# Minibinder design against an outer membrane beta-barrel protein from Aquincola

Target sequence: MKKTAIAIATLAAALGAANASAQAYIGGGVSATRINVDCDGIQSCDKSDTGGKLYGGWGFGNGLSAELGYITFGKATASDSGASLDVKVHGFTVAAAYRAPIASSWGLTGRLGLASLKTKLSASAGGLSASDDERHTAPYFGVAADYAFTPALKLELSADFSRAKYDGEKAAVRSLGLGLRYDF

Starting minibinder: PSLFKFIAKVFIRVGRKQLKEFKKKDPKKAEKYEKKLEKIIKKGNGDKQFVFDLRDLIMDVQPDNN

Here is the predicted structure of the unmutated complex.
Amino acid sequence: MKKTAIAIATLAAALGAANASAQAYIGGGVSATRINVDCDGIQSCDKSDTGGKLYGGWGFGNGLSAELGYITFGKATASDSGASLDVKVHGFTVAAAYRAPIASSWGLTGRLGLASLKTKLSASAGGLSASDDERHTAPYFGVAADYAFTPALKLELSADFSRAKYDGEKAAVRSLGLGLRYDF
Amino acid sequence: PSLFKFIAKVFIRVGRKQLKEFKKKDPKKAEKYEKKLEKIIKKGNGDKQFVFDLRDLIMDVQPDNN
Repeated sequence: MKKTAIAIATLAAALGAANASAQAYIGGGVSATRINVDCDGIQSCDKSDTGGKLYGGWGFGNGLSAELGYITFGKATASDSGASLDVKVHGFTVAAAYRAPIASSWGLTGRLGLASLKTKLSASAGGLSASDDERHTAPYFGVAADYAFTPALKLELSADFSRAKYDGEKAAVRSLGLGLRYDF
Repeated sequence: PSLFKFIAKVFIRVGRKQLKEFKKKDPKKAEKYEKKLEKIIKKGNGDKQFVFDLRDLIMDVQPDNN
């Protein structure tokens, strides 16, 4: 048996043991999103959309945890005078999270880290369509409140914030979401 | 405003990619298109006309016109 296979199995067992101690969790939900682009003087502009997130975390036993996630801030659209632009933002997050109980069955969570966000612009004018994208790493911040139906199952209301970038231009992105969290 | 500025940024990036590929087929004609692109960029101010000037150049480079 190859030593690499033994090392992989040992790592998997260690991760499984941490999960079995109820230090691991998964969560996700749907959100109302906004990509804050400048719409001044534009005939038609919509900064809002539906998005969502999925995340997993590893608690350290003191309220602090490490999180990995995927988030979409949906799409912004704008059009004027035979030209249009779609802006889509989504990507991966890595964060430290801290959950504090605030009342019976209620908790508050803060999240701080980085988002690796992909911004895709799809432009059209007079029958020509073209698209381009750019990935940018930016600060990520989140706050959430939860209600625990059981020690394991929680309803979570969350707000998430970051910043997208394309060709030197930046736009704040935000979401307000509702979802579920399951602590193993 | 920001709409035409961003559309222009997309069209410039796509236009440069197209000209790079077109240069492999017809370097002399590609140089003519590159000069046109740089003229448009030099005059550009992020308005509607700038976007449509870029659009017209990209359309002229397309295989259907060459």

All structures and outcomes here are computational predictions, assessed at the interface rather than measured.

## 1. Positions 52 and 55

Phe52Gln and Arg55His alter the binder's third helix, where Phe52 rests on the target's Ala125, while Arg55 hydrogen-bonds to the Gly126 backbone and lies against Leu128. The modelled interaction gets much weaker, so the starting sequence remains the working design. His55 keeps only Leu128, which Gln52 merely grazes. Losing both the aromatic contact and the hydrogen bond probably loosens this helix.

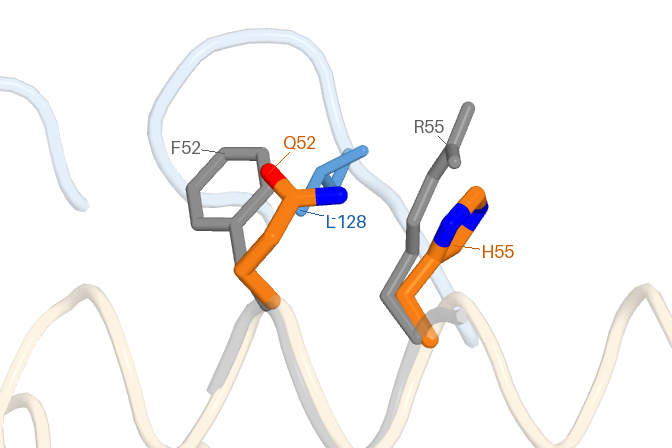
Arg55His and Phe52Gln near the target's Leu128, with the old binder laid onto the new pose (old side chains gray, new ones orange, target residues blue). These views use one predicted model apiece and draw its polar contacts as dashes; the discussion ignores those that don't recur across predictions.

## 2. Positions 9, 10 and 14

Lys9Arg, Val10Ile and Val14Pro fall in the first helix. Lys9 pairs with the target's Asp167, Val10 sits among Leu121, Ala123, Ala130, Ser131 and Tyr166, and Val14 touches Ala130. The variant ranks far lower and is discarded. No reliable pose emerges; proline may disrupt the helix, though its effect is not isolated.

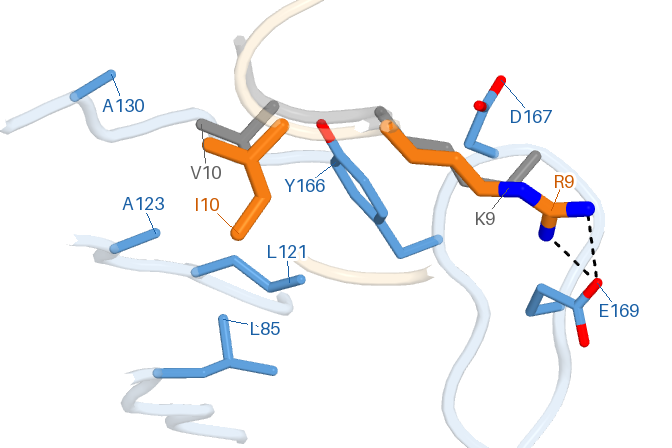
Val10Ile and Lys9Arg, with target residues including Leu121, Tyr166 and Asp167.

## 3. Positions 4, 6, 13 and 52

This variant combines Phe4Leu, Phe6Leu, Arg13Gln and Phe52Thr. On the target, Phe4 touches Asp80 and Ala83, Phe6 touches Leu85, Leu121 and Glu169, and Phe52 touches Ala125. Arg13 forms salt bridges with Asp132, Glu134 and Asp167. Predicted binding weakens sharply, and the set is dropped. The complex cannot be modelled with confidence, but removing a positive charge from an acidic cluster is a plausible cause.

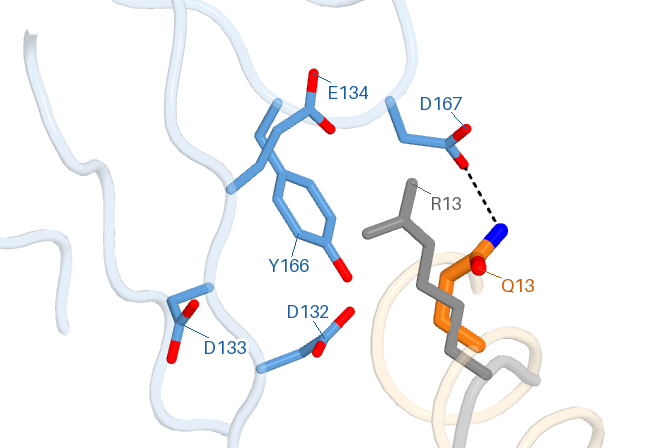
Arg13Gln, with the target's Asp132, Glu134 and Asp167.

## 4. Positions 6 and 52

Phe6Leu shrinks the side chain facing the target's Leu85, Leu121 and Glu169, while Phe52Tyr adds a hydroxyl to the ring on Ala125. The pair ranks higher and becomes the working design. Leu6 keeps all three partners, and Tyr52 retains Ala125 while hydrogen-bonding to the backbone of Ser81 and Gly82. Those new bonds may explain the gain, although the mutations are not tested separately.

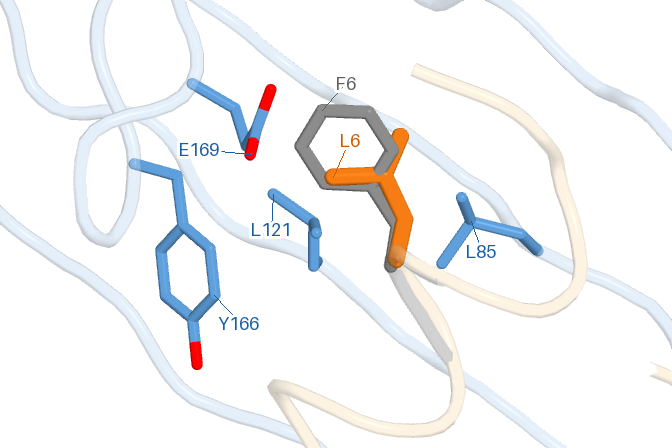
Phe6Leu, with the target's Leu85, Leu121, Tyr166 and Glu169.

## 5. Positions 3, 11 and 59

Leu3Lys, Phe11Tyr and Met59Ile change three nonpolar contacts. Leu3 covers the target's Ile42, Ala78 to Asp80 and Leu85; Phe11 spans Ala123 to Ala125, Leu128 and Ala130; Met59 touches Leu128. The modelled interaction gets weaker, and none is kept. Lys3 gains a salt bridge with Asp80 but leaves Ala78, Ser79 and Leu85. Tyr11 trades Ala123 and Ser124 for backbone hydrogen bonds, and Ile59 disengages. The polar gains apparently fail to repay the lost packing.

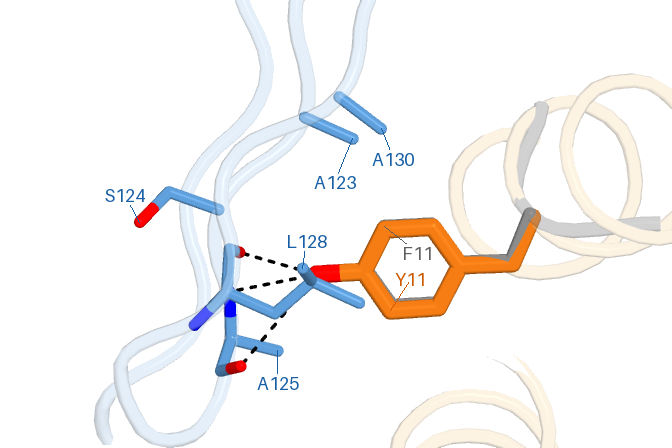
Phe11Tyr, with the target's Ala123, Ala125, Leu128 and Ala130.

## 6. Positions 2, 3, 18 and 50

Ser2Phe and Leu3Phe accompany Gln18Glu and Phe50Met. Ser2 only brushes the target's Asp38, Leu3 occupies the patch between Ile42 and Leu85, and the other two lack steady target contacts. The combination is predicted to strengthen binding, and all four are carried forward. Phe2 lies against Val37, Asp38 and Glu169, while Phe3 extends to Ala83 and Ser84, which the binder's Ile7 gives up. Glu18 and Met50 stay uninvolved, suggesting that the rings help by covering more surface.

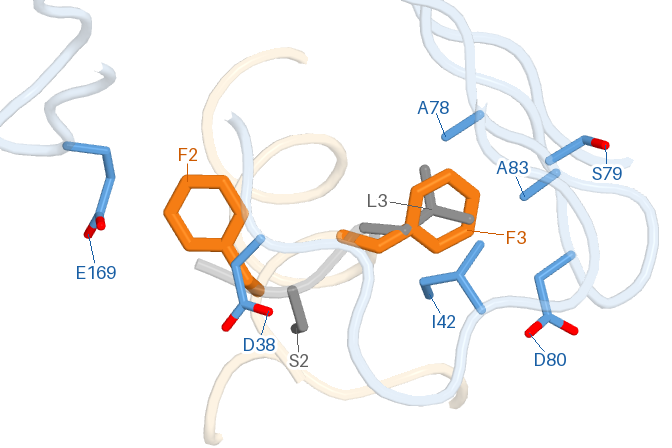
Leu3Phe and Ser2Phe, with target residues including Asp38, Ile42, Ala83 and Glu169.

## 7. Positions 9 and 59

Lys9Asn replaces a residue salt-bridged to the target's Asp167 and Glu169, and Met59Ser shortens one resting on Leu128. The variant ranks much lower and is set aside. Asn9 hydrogen-bonds to Asp167 but cannot form either salt bridge, and Ser59 loses contact. Both the missing charge and the lost nonpolar packing probably matter.

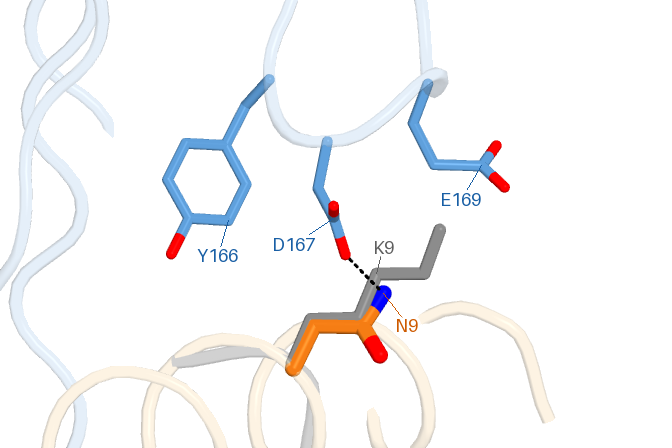
Lys9Asn, with the target's Tyr166, Asp167 and Glu169.

## 8. Positions 43, 46 and 63

Lys43Glu lies in the binder's second helix, Gly46Tyr in a loop and Pro63Lys in the third helix. None of the original residues touches the target consistently. The modelled interaction gets stronger, and all three join the working design. The replacements make no steady target contact either, so contacts do not explain the gain.

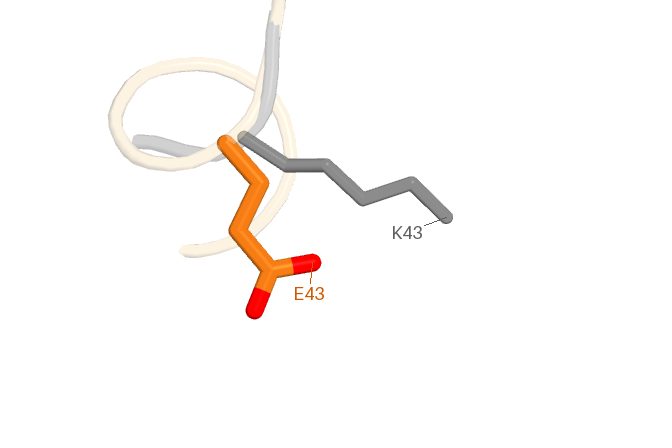
Lys43Glu, with no target residue close enough to be drawn.

## 9. Positions 2, 9, 10 and 52

Here the mutations are Phe2Ile, Lys9Asp, Val10Phe and Tyr52Asp. Phe2 touches the target's Val37, Asp38 and Glu169, Lys9 engages Asp167 and Glu169, Val10 sits between Leu121 and Tyr166, and Tyr52 bonds to Ser81 and Gly82. Predicted binding is far weaker, leaving the working design unchanged. With no trustworthy pose, the reasons are tentative: Asp9 may repel its acidic neighbours, and Phe10 may crowd its site.

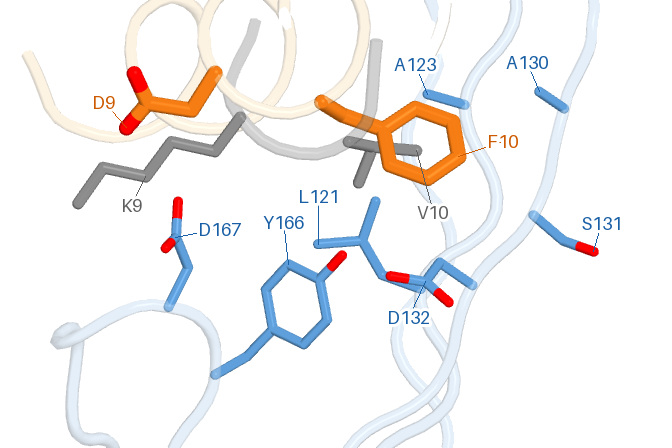
Val10Phe and Lys9Asp, with target residues including Leu121, Tyr166 and Asp167.

## 10. Positions 6, 10 and 55

Leu6Lys, Val10Phe and Arg55Lys affect both contacting helices. Leu6 and Val10 share the target's Leu121, and Arg55 bonds to the Gly126 backbone. The variant falls far down the ranking and is not retained. Lys6 keeps the same partners but places a charge against two leucines, Phe10 exchanges Tyr166 for Asp132, and Lys55 loses the hydrogen bond. The binder's Lys5 also loses its salt bridge to Glu169, consistent with a disturbed first helix.

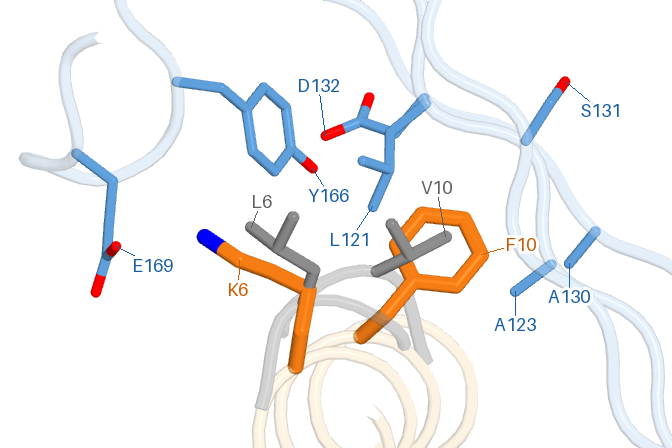
Val10Phe and Leu6Lys, with target residues including Leu121, Asp132 and Tyr166.

## 11. Positions 3, 9, 11 and 48

Phe3Met, Lys9Pro, Phe11Leu and Lys48Arg are made together. Phe3 covers the target's Ile42 and the strands around Ala78 and Leu85, Lys9 engages Asp167 and Glu169, Phe11 stretches from Ala123 to Ala130, and Lys48 touches Ser81. The modelled interaction weakens, so the set is dropped. Met3 and Arg48 preserve their contacts, but Pro9 loses the salt bridge and hydrogen bond, and Leu11 only skims Leu128 and Ala130. These last two are the likelier causes.

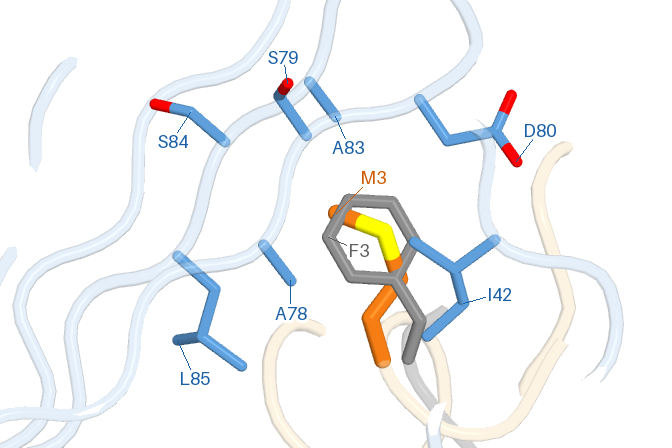
Phe3Met, with target residues including Ile42, Ala78 and Leu85.

## 12. Positions 2, 3 and 13

Phe2Trp and Phe3Trp enlarge the rings beside the target's Val37 and Ile42, while Arg13Trp replaces the partner of Asp132, Glu134 and Asp167. This variant is predicted to weaken binding greatly and is discarded. Trp2 loses Glu169, Trp3 loses Ser84 and Leu85, and Trp13 touches only Asp132. The salt bridges of both Arg13 and the binder's Lys17 vanish, probably leaving the acidic cluster poorly matched.

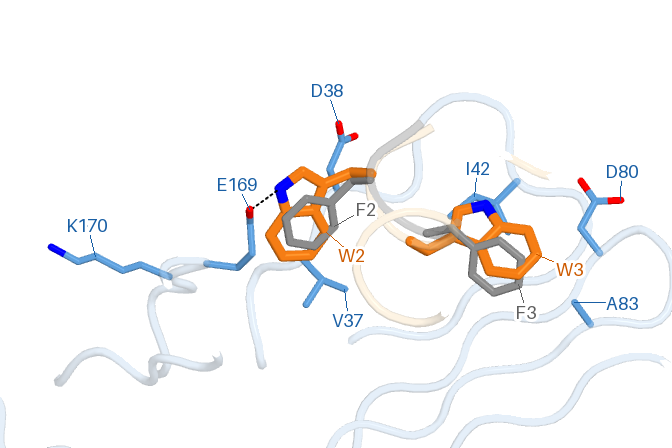
Phe3Trp and Phe2Trp, with target residues including Val37, Asp38 and Ile42.

## 13. Positions 3, 55, 58 and 62

Phe3Tyr adds a hydroxyl to the ring on the target's Ile42 and Leu85. Arg55Ser, Ile58Val and Gln62Asn shorten residues around Leu128, which Gln62 scarcely reaches. The variant ranks lower and is not adopted. Tyr3 bonds to the backbone of Asp80, Ala83 and Ser84, and Ser55 to that of Ala125 and Gly126. Val58 keeps Leu128, but Asn62 disengages and the binder's Tyr52 loses its Gly82 bond. The contacts offer no clear explanation, though burying polar groups may offset the new bonds.

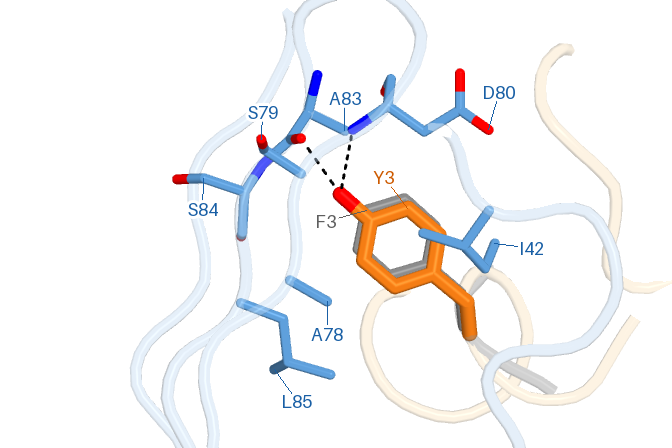
Phe3Tyr, with target residues including Asp80, Ala83 and Ser84.

## 14. Positions 6 and 55

Leu6Tyr places a ring where leucine meets the target's Leu85, Leu121 and Glu169, and Arg55Asn shortens the residue spanning Gly126 and Leu128. Predicted binding weakens, and neither is kept. Tyr6 has the same partners, whereas Asn55 exchanges the Gly126 bond and Leu128 packing for a bond to the Leu128 backbone. The binder's Tyr52 also loses its Gly82 bond, pointing tentatively to the third helix.

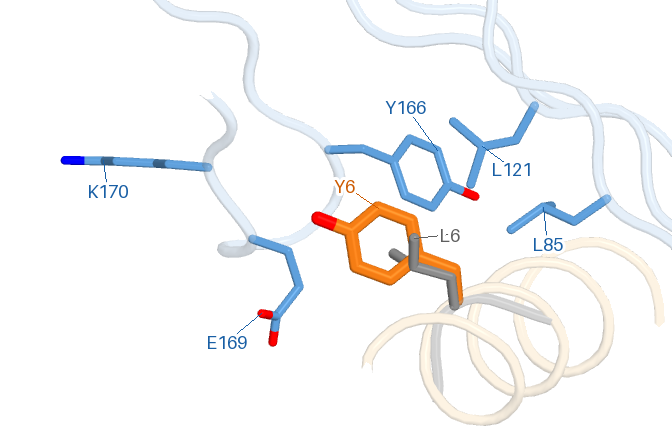
Leu6Tyr, with target residues including Leu85, Leu121 and Glu169.

## 15. Positions 3 and 6

Phe3Leu and Leu6Tyr change two side chains that share the target's Leu85. The variant ranks about the same, so the working design stands. Leu3 gives up Ala83, Tyr6 keeps the same partners, and the binder's Phe2 gains Ile42 and Leu85, perhaps compensating. Tolerance of Tyr6 here makes Arg55Asn the likelier liability in variant 14.

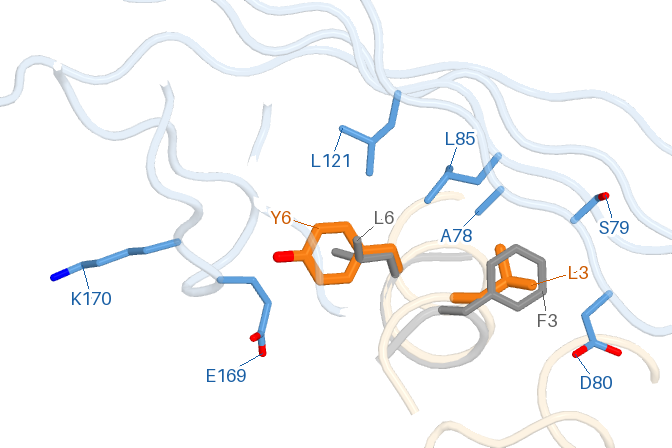
Phe3Leu and Leu6Tyr, with target residues including Ala78, Leu85 and Leu121.

## The best design and what the target favors

The best design, variant 8, accumulates the mutations of variants 4, 6 and 8 and ranks far above the start.

Final sequence: PFFFKLIAKVFIRVGRKELKEFKKKDPKKAEKYEKKLEKIIKEGNYDKQMVYDLRDLIMDVQKDNN

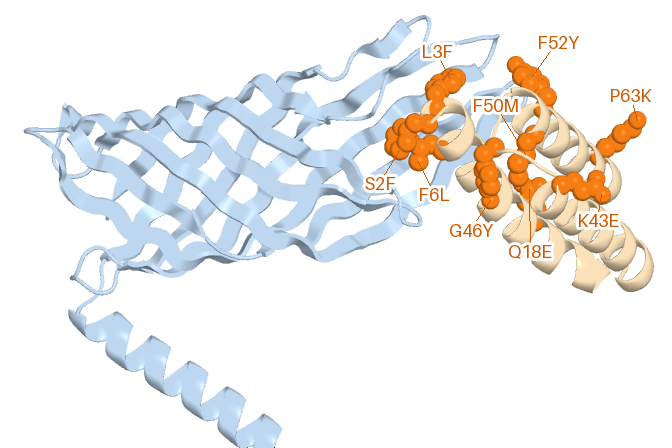
The whole final complex, with the target pale blue, the binder pale orange and side chains that differ from the start as orange spheres.

The predictions favor a first helix that lays nonpolar side chains across the target's strands. Phenylalanine suits binder position 2, and phenylalanine or leucine suits position 3, beside the target's Ile42 and Leu85. Position 6 accepts leucine or tyrosine, while Ile7, a compact Val10, a broad Phe11 and Val14 cover the surface from Leu85 to Ala130. Alongside these, the binder's Lys5, Lys9, Arg13 and Lys17 supply positive charge to the target's Asp132, Glu134, Asp167 and Glu169.

On the third helix, the predictions favor Tyr52 and Arg55, which bond to the target's backbone at Ser81, Gly82 and Gly126, with Ile58 and Met59 against Leu128.

Since every variant carries several mutations, individual preferences remain inferences. Together they argue against losing the positive charge at 9 or 13, placing lysine at 3 or 6, enlarging Val10, replacing Arg55, introducing proline into the first helix, or sacrificing nonpolar packing for extra hydrogen bonds.